The target is a self-protective colicin-like immunity protein from Paenibacillus, or possibly one domain of it. Its binding site combines nonpolar helix surfaces with neighboring loops bearing aromatic, hydroxyl and acidic side chains.

Target sequence: MDWNFDTPENIQEFIVHLVNELEGIGETDLLRELKDWRDTFFTTSTEYFGELLVITKQLLNNKPKLSRTDIKNLKRLMLTLEDVLRG

Starting nanobody: QVQLQESGGGLVQAGGSLRLSCAASGSISNILAMGWYRQAPGKQRELLASILADGSTKYADSVKDRFTISRDNAKNTVYLQINSLKPEDTAVYYCNSLNFNLRSPGYDYWGQGTQVTVSS

This is the structural model for those sequences.
């Protein structure tokens, strides 16, 4: 599925998708970090997206057994988050 | 840009309830989360509750038994129901939105605040 990151809802839906995929492949450490990010009570948008960018880079660096489509969408998410955070 | 307008504050007796409203207008499709804060005189602003774009909610431990955040998407309005009010809940209550915009930096927006005063 090609994901569109033009809205906060689409980002949040993609993260739900990633949680399900990581559970399915047995990834535990990055899954826990992503779930903790979802449960965190962020007070600024910069912190929300900054923490998500860190996790996105970790997923891309550790290369769990995610599909080619999920890796492609993770790269697109990383670029979107970098653009938002640069200002 | 996003504009936020709070309403629903006022004077209430201890044990009473109020429903605060926060109407959002402008570029509301970019809202990541809306939240309620309060600030009592001489105190720091504290985060009470938030509702995310996907509808999930979060609460500060100090209020989670008494406060409920909700949203009416048709009216682009977020509510804070505040029950079992105590004099220590007296404060200005602020609505905010966490936002991002792919064409400019993400901004957090604030309303002007609405006063809640709880008499003993």
């Amino acid at each position: 599925m090609d994901w569109n990151f033009d809205t906060p809802e689409n980002i949040q839906e993609f993260i739900v998708h990633l949680v399900n995929e990581l559970e399915g492949i047995g990834e535990t450490d990055l899954l826990r970090e992503l779930k903790d990010w979802r449960d965190t009570f962020f007070t600024t948008s910069t912190e929300y997206f900054g923490e998500l960018l860190v996790i996105t880079k970790q997923l891309l660096n550790n290369k769990p057994k995610l599909s080619r489509t999920d890796i492609k969408n993770l790269k697109r998410l990383m670029l979107t988050l970098e653009d938002v955070l640069r200002g | 840009q996003v504009q936020l307008q709070e309403s629903g504050g006022g004077l209430v007796q201890a044990g009473g309830s109020l429903r605060l409203s926060c109407a959002a207008s402008g570029s509301i499709s970019n809202i990541l989360a809306m939240g309620w804060y309060r600030q009592a005189p001489g105190k720091q602003r504290e985060l009470l509750a938030s509702i995310l774009a996907d509808g999930s909610t979060k609460y500060a431990d100090s209020v989670k038994d008494r406060f409920t955040i909700s949203r009416d998407n048709a009216k682009n309005t977020v509510y804070l129901q505040i029950n079992s009010l105590k004099p220590e809940d007296t404060a200005v209550y602020y609505c905010n939105s966490l936002n991002f915009n792919l064409r400019s930096p993400g901004y957090d927006y604030w309303g002007q605040g609405t006063q809640v005063t709880v008499s003993s």

Numbering is sequential along each chain, not by an antibody scheme. All structures and binding outcomes here are computed predictions, and none has been measured.

Initially, the nanobody's Leu32 and Phe100 cover a hydrophobic patch around the target's Pro8 and Phe49. Its Lys58 lies against target Phe41, while its Leu98 and Asp108 meet the target's Thr43–Ser45 stretch.

## Step 1: position 29

Swapping serine 29 to glycine in CDR1 leaves computed binding about the same. The serine has no consistent partner and the glycine only grazes target Pro8. Although binder Lys58 gains a hydrogen bond to the backbone of target Thr40, the starting design remains the current lead.

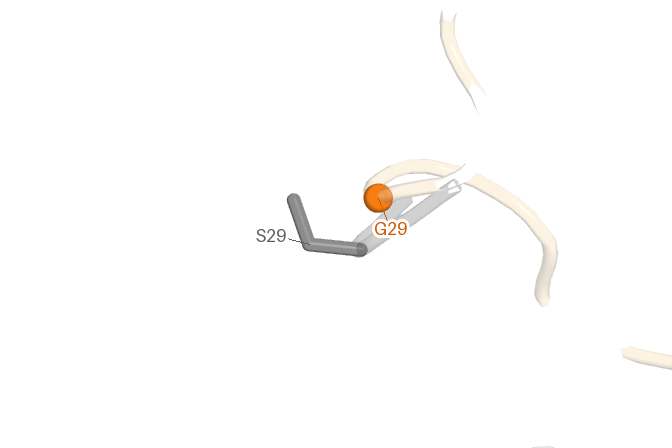
Serine 29 to glycine, with no target residue near enough to draw; close-ups show old side chains in gray, new ones in orange and target residues in blue. Here and below, any dashes link polar atoms that lie close in one sampled model; the text counts only contacts that most of the models share.

## Step 2: position 56

With serine 56 to arginine in CDR2, computed binding goes up. The serine makes no lasting contact, whereas arginine forms a salt bridge with target Asp39 and hydrogen-bonds to the backbone of target Arg38. These gains apparently outweigh the nearby positive charge of Arg38 and two losses: binder Asp54 leaves target Gln12, and binder Lys58 gives up its own bond to Arg38. The swap is kept.

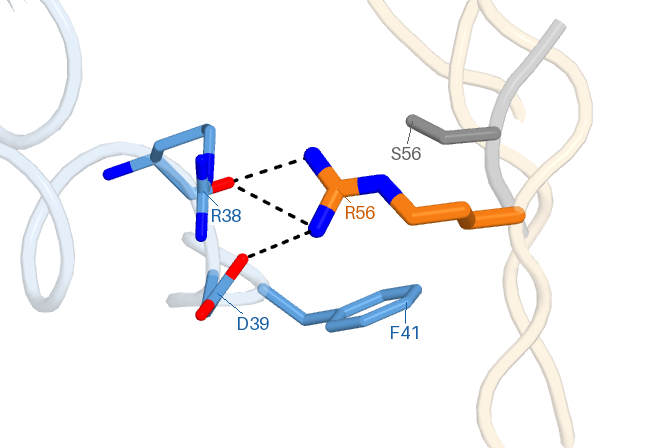
Serine 56 to arginine, with target Arg38, Asp39 and Phe41.

## Step 3: positions 102 and 103

Leucine 102 to arginine and arginine 103 to glycine, both in CDR3, make the modelled interaction stronger. Arg102 replaces simple packing against target Asp6 with a salt bridge, a more natural match for a carboxylate. The old Arg103 only brushes target Gly87, while Gly103 hydrogen-bonds through its backbone to target Asp83. Either swap may contribute, and both enter the current lead.

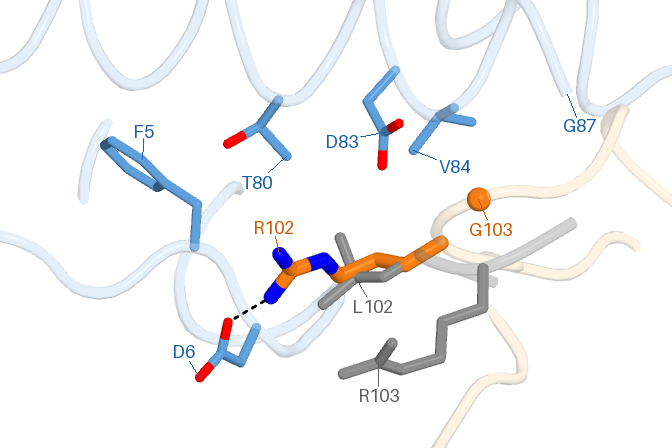
Leucine 102 to arginine and arginine 103 to glycine, with target residues including Asp6, Asp83 and Gly87.

## Step 4: positions 31, 52, 100 and 103

Combining isoleucine 31 to valine, leucine 52 to glycine, phenylalanine 100 to lysine and glycine 103 to tryptophan is predicted to be severely damaging. No reliable complex emerges, so the current lead stands. Lysine would put a charge among the target's Ile11, Phe49 and Val84, and Gly52 would forfeit packing on target Phe41. Tryptophan might also crowd the backbone bond to target Asp83, but these effects cannot be separated.

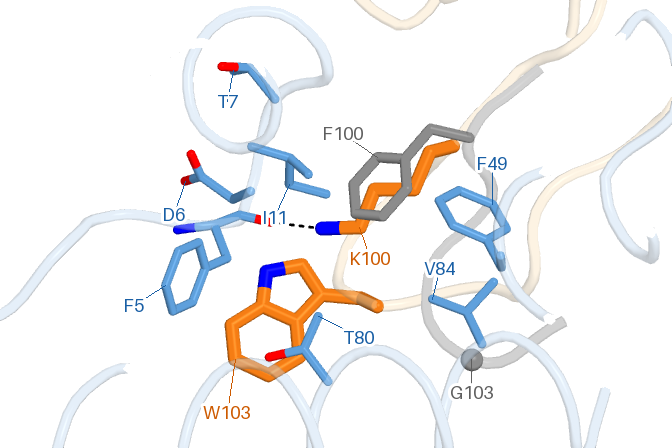
Phenylalanine 100 to lysine and glycine 103 to tryptophan, with target residues including Ile11, Phe49 and Val84.

## Step 5: position 30

Asparagine 30 to isoleucine in CDR1 scores far below the current lead and is dropped. The asparagine merely skims target Pro8, so its contacts do not explain why the predicted docking becomes uncertain. A branched side chain may suit the loop's conformation poorly.

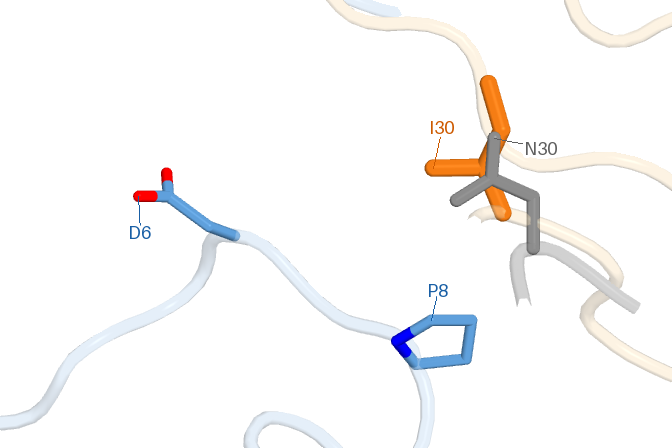
Asparagine 30 to isoleucine, with target Asp6 and Pro8.

## Step 6: positions 29, 56, 100 and 105

After serine 29 to tyrosine, arginine 56 to lysine, phenylalanine 100 to threonine and proline 105 to valine, computed binding goes down sharply. With no dependable model, the cause is open. Short, polar threonine probably cannot replace phenylalanine across the target's hydrophobic patch, and lysine may not reproduce arginine's bonds to target Arg38 and Asp39. None is retained.

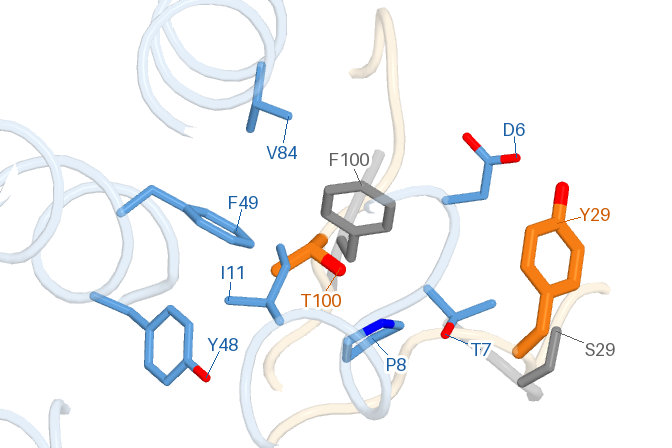
Phenylalanine 100 to threonine and serine 29 to tyrosine, overlaid on the earlier design's pose, with target residues including Pro8, Ile11 and Phe49.

## Step 7: positions 98, 100, 104 and 108

Leucine 98 to phenylalanine, phenylalanine 100 to methionine, serine 104 to arginine and aspartate 108 to asparagine together make the modelled interaction much weaker. The binding mode is unresolved, and the set is discarded. In the current lead, Leu98 rests on target Thr43 and Thr44, and Asp108 hydrogen-bonds to target Ser45. Extra bulk or lost charge could disturb that arrangement, though no single swap can be blamed.

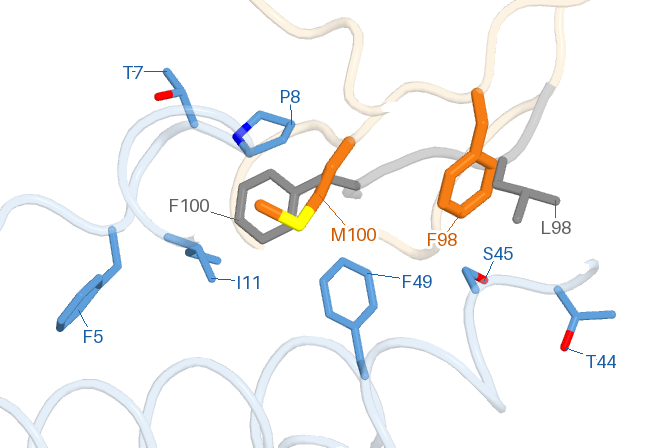
Phenylalanine 100 to methionine and leucine 98 to phenylalanine, with target residues including Ile11, Thr44, Ser45 and Phe49.

## Step 8: positions 30 and 108

Pairing asparagine 30 to threonine with aspartate 108 to glutamine scores far below the current lead, which stays. The prediction settles on no convincing arrangement. Longer, neutral glutamine may miss the bonds aspartate makes to the side chain and backbone of target Ser45. However, threonine branches near the backbone like the isoleucine of step 5, so it could be responsible instead.

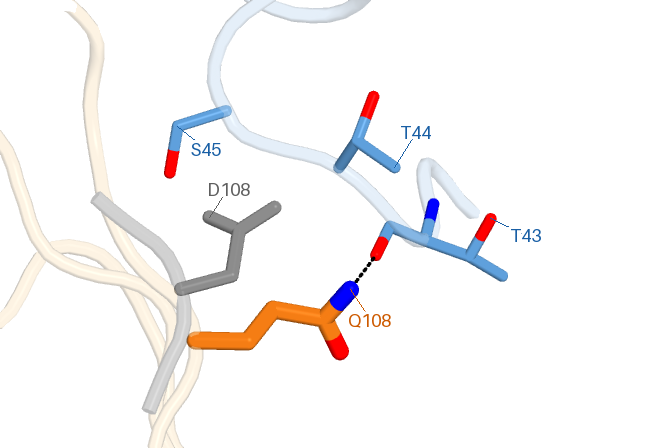
Aspartate 108 to glutamine, with target Thr43, Thr44 and Ser45.

## Step 9: positions 31, 99, 102 and 103

Isoleucine 31 to arginine, asparagine 99 to threonine, arginine 102 to tyrosine and glycine 103 to leucine are jointly predicted to be very damaging. The variant cannot be placed with confidence and is set aside. Ile31 and Asn99 have only glancing contacts to lose. Likelier causes are tyrosine's inability to form the salt bridge with target Asp6, or leucine's bulk beside target Asp83.

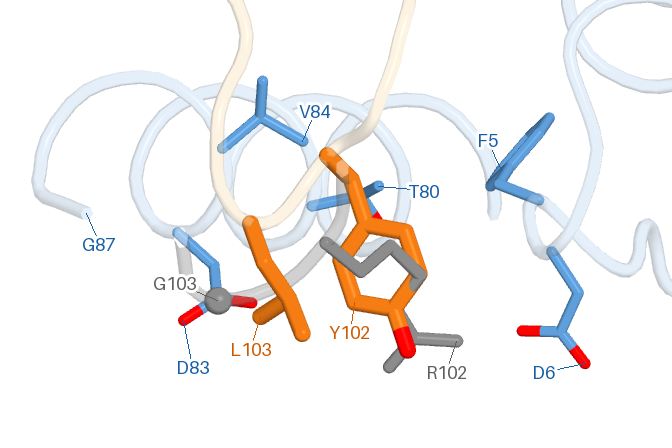
Arginine 102 to tyrosine and glycine 103 to leucine, overlaid on the earlier design's pose, with target residues including Asp6 and Asp83.

## Step 10: positions 50 and 105

Computed binding goes down steeply with serine 50 to asparagine and proline 105 to phenylalanine. In the current lead, Ser50 sits against target Phe41 and Pro105 against target Gly87. Both replacements are larger and may not fit, though the complex is too uncertain to tell. Neither is kept.

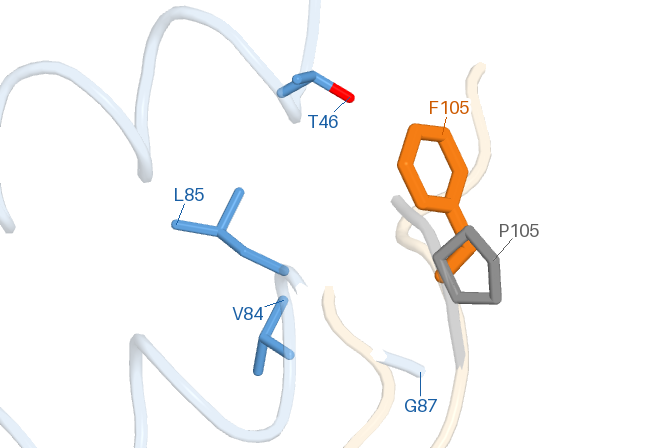
Proline 105 to phenylalanine, with target Thr46, Val84, Leu85 and Gly87.

## Step 11: positions 100 and 105

Phenylalanine 100 to methionine with proline 105 to glycine scores far above the current lead and replaces it. Flexible, nonpolar methionine covers nearly the same patch, including target Pro8, Ile11, Phe49 and Val84, though not Thr80. Glycine, which has the backbone NH that proline lacks, trades packing on target Gly87 for a main-chain hydrogen bond with target Val84. Binder Gly103 now also pairs with the main chain of target Asp83.

The gain may reflect a closer backbone fit, but neither swap is tested alone. The result does suggest that methionine was not the sole problem in step 7.

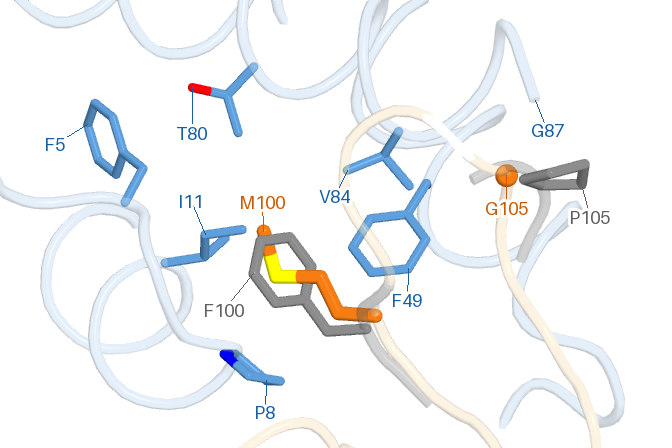
Phenylalanine 100 to methionine and proline 105 to glycine, with target residues including Ile11, Phe49, Val84 and Gly87.

## Step 12: positions 58 and 98

The modelled interaction gets far weaker with lysine 58 to valine and leucine 98 to serine. No trustworthy complex remains, and the current lead is unchanged. Both swaps shorten side chains that touch the target, Lys58 at Phe41 and Leu98 at Thr43 and Thr44, so lost packing is a plausible cause.

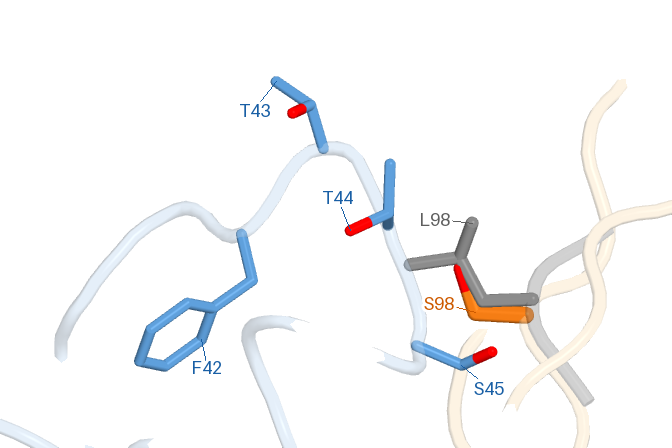
Leucine 98 to serine, with target Phe42, Thr43, Thr44 and Ser45.

## Step 13: position 101

Asparagine 101 to valine in CDR3 is predicted to be advantageous and is carried forward. Both residues make only marginal contact with target Val84, but neighboring Arg102 now also lies against target Asp83. The benefit may therefore come indirectly, through the shape of the loop.

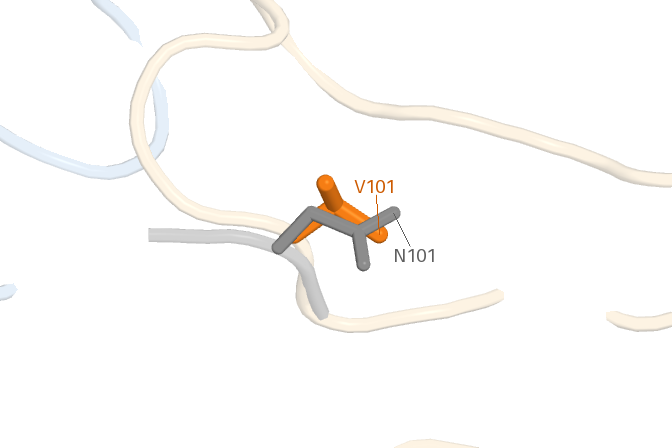
Asparagine 101 to valine, with no target residue near enough to draw.

## Step 14: position 100

Methionine 100 to valine sends computed binding far down and is rejected. Without a clear bound position, the inference is that valine is too short to span the patch from target Pro8 to Val84, as methionine and phenylalanine do. Being hydrophobic appears insufficient here.

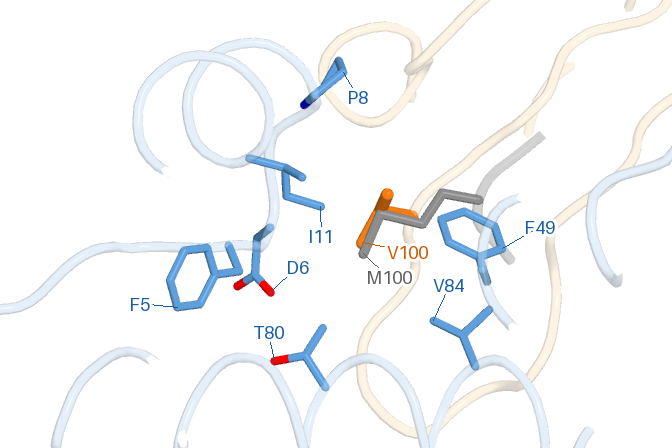
Methionine 100 to valine, with target residues including Pro8, Ile11, Phe49 and Val84.

## Step 15: positions 32, 52, 53 and 57

With leucine 32 to phenylalanine, leucine 52 to valine, alanine 53 to glycine and threonine 57 to glycine, the modelled interaction gets stronger. Phe32 keeps leucine's contacts with target Pro8, Tyr48 and Phe49 and extends to Ser45. Val52 still meets target Phe41, while positions 53 and 57 have little or no contact before or after. Binder Arg56 loses its salt bridge to target Asp39. The ring's wider coverage may explain the gain, but credit belongs to the whole set, which joins the current lead.

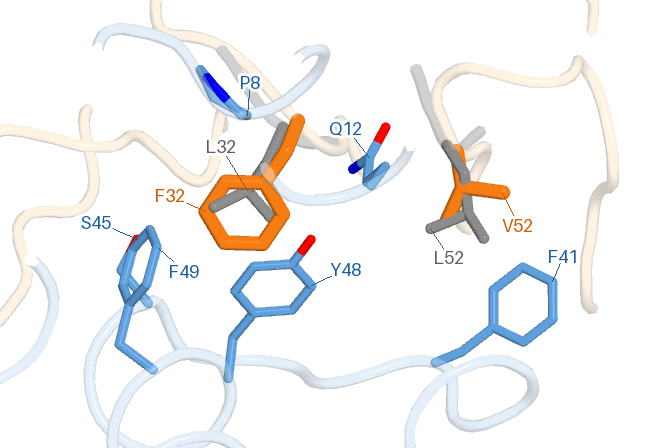
Leucine 32 to phenylalanine and leucine 52 to valine, with target residues including Pro8, Phe41, Ser45, Tyr48 and Phe49.

## Step 16: positions 30, 32, 56 and 107

Asparagine 30 to glycine, phenylalanine 32 to isoleucine, arginine 56 to histidine and tyrosine 107 to alanine together score below the current lead and are not adopted. Ile32 falls short of target Ser45, His56 loses the bond to target Arg38, and binder Asn99 no longer bonds to Ser45. These losses probably outweigh new packing by binder Leu98 on target Phe42 and Ser45. Gly30 still grazes target Pro8, and Ala107 preserves the backbone bond to Ser45.

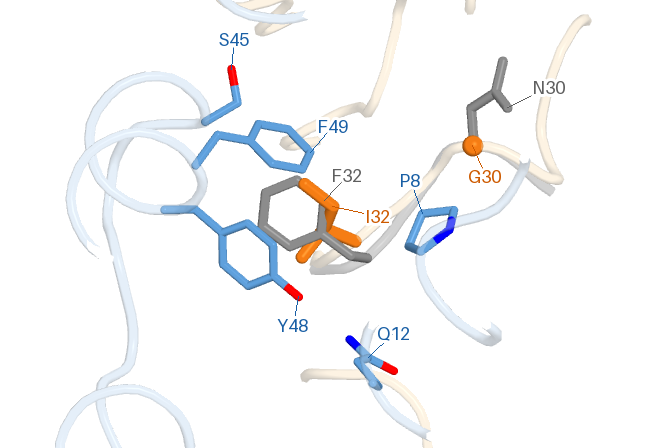
Phenylalanine 32 to isoleucine and asparagine 30 to glycine, with target residues including Pro8, Ser45, Tyr48 and Phe49.

## Overall result

The best design, from step 15, carries the swaps of steps 2, 3, 11, 13 and 15. Its interface is confidently modelled, and its predicted binding is far stronger than the starting nanobody's.

Final sequence: QVQLQESGGGLVQAGGSLRLSCAASGSISNIFAMGWYRQAPGKQRELLASIVGDGRGKYADSVKDRFTISRDNAKNTVYLQINSLKPEDTAVYYCNSLNMVRGSGGYDYWGQGTQVTVSS

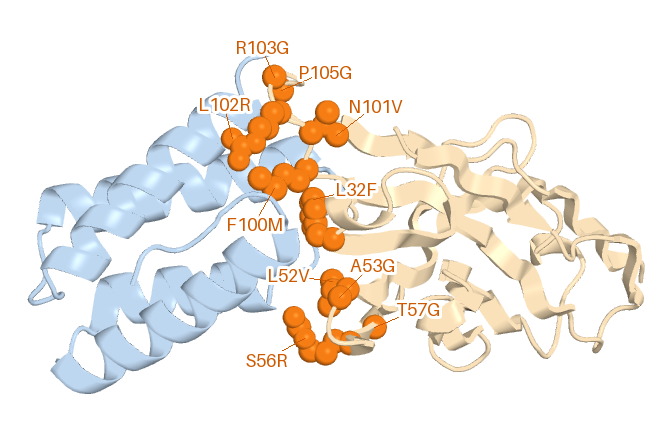
The final complex, with the target in pale blue, the binder in pale orange and side chains that differ from the start as orange spheres.

## What the target asks of a binder

The predictions favor large nonpolar side chains over the target's Pro8, Ile11, Tyr48, Phe49 and Val84, supplied by binder Met100 and Phe32. They favor arginine at binder position 102, bridging target Asp6 and Asp83, and at 56, reaching the backbone of target Arg38. Binder residues 103–105 do best with glycines at both ends and their main chain paired with target Asp83 and Val84, alongside valine at 101.

The best model also keeps binder Val52 and Lys58 on target Phe41, Leu98 on target Thr43 and Thr44, and Asp108 bonded to target Ser45.

The clearest predicted liabilities are valine at binder position 100 and isoleucine at 30. Charged or polar residues at 100, bulk at 103 or 105, and replacement of Leu98 or Asp108 also look unfavorable, although that evidence comes only from combined swaps.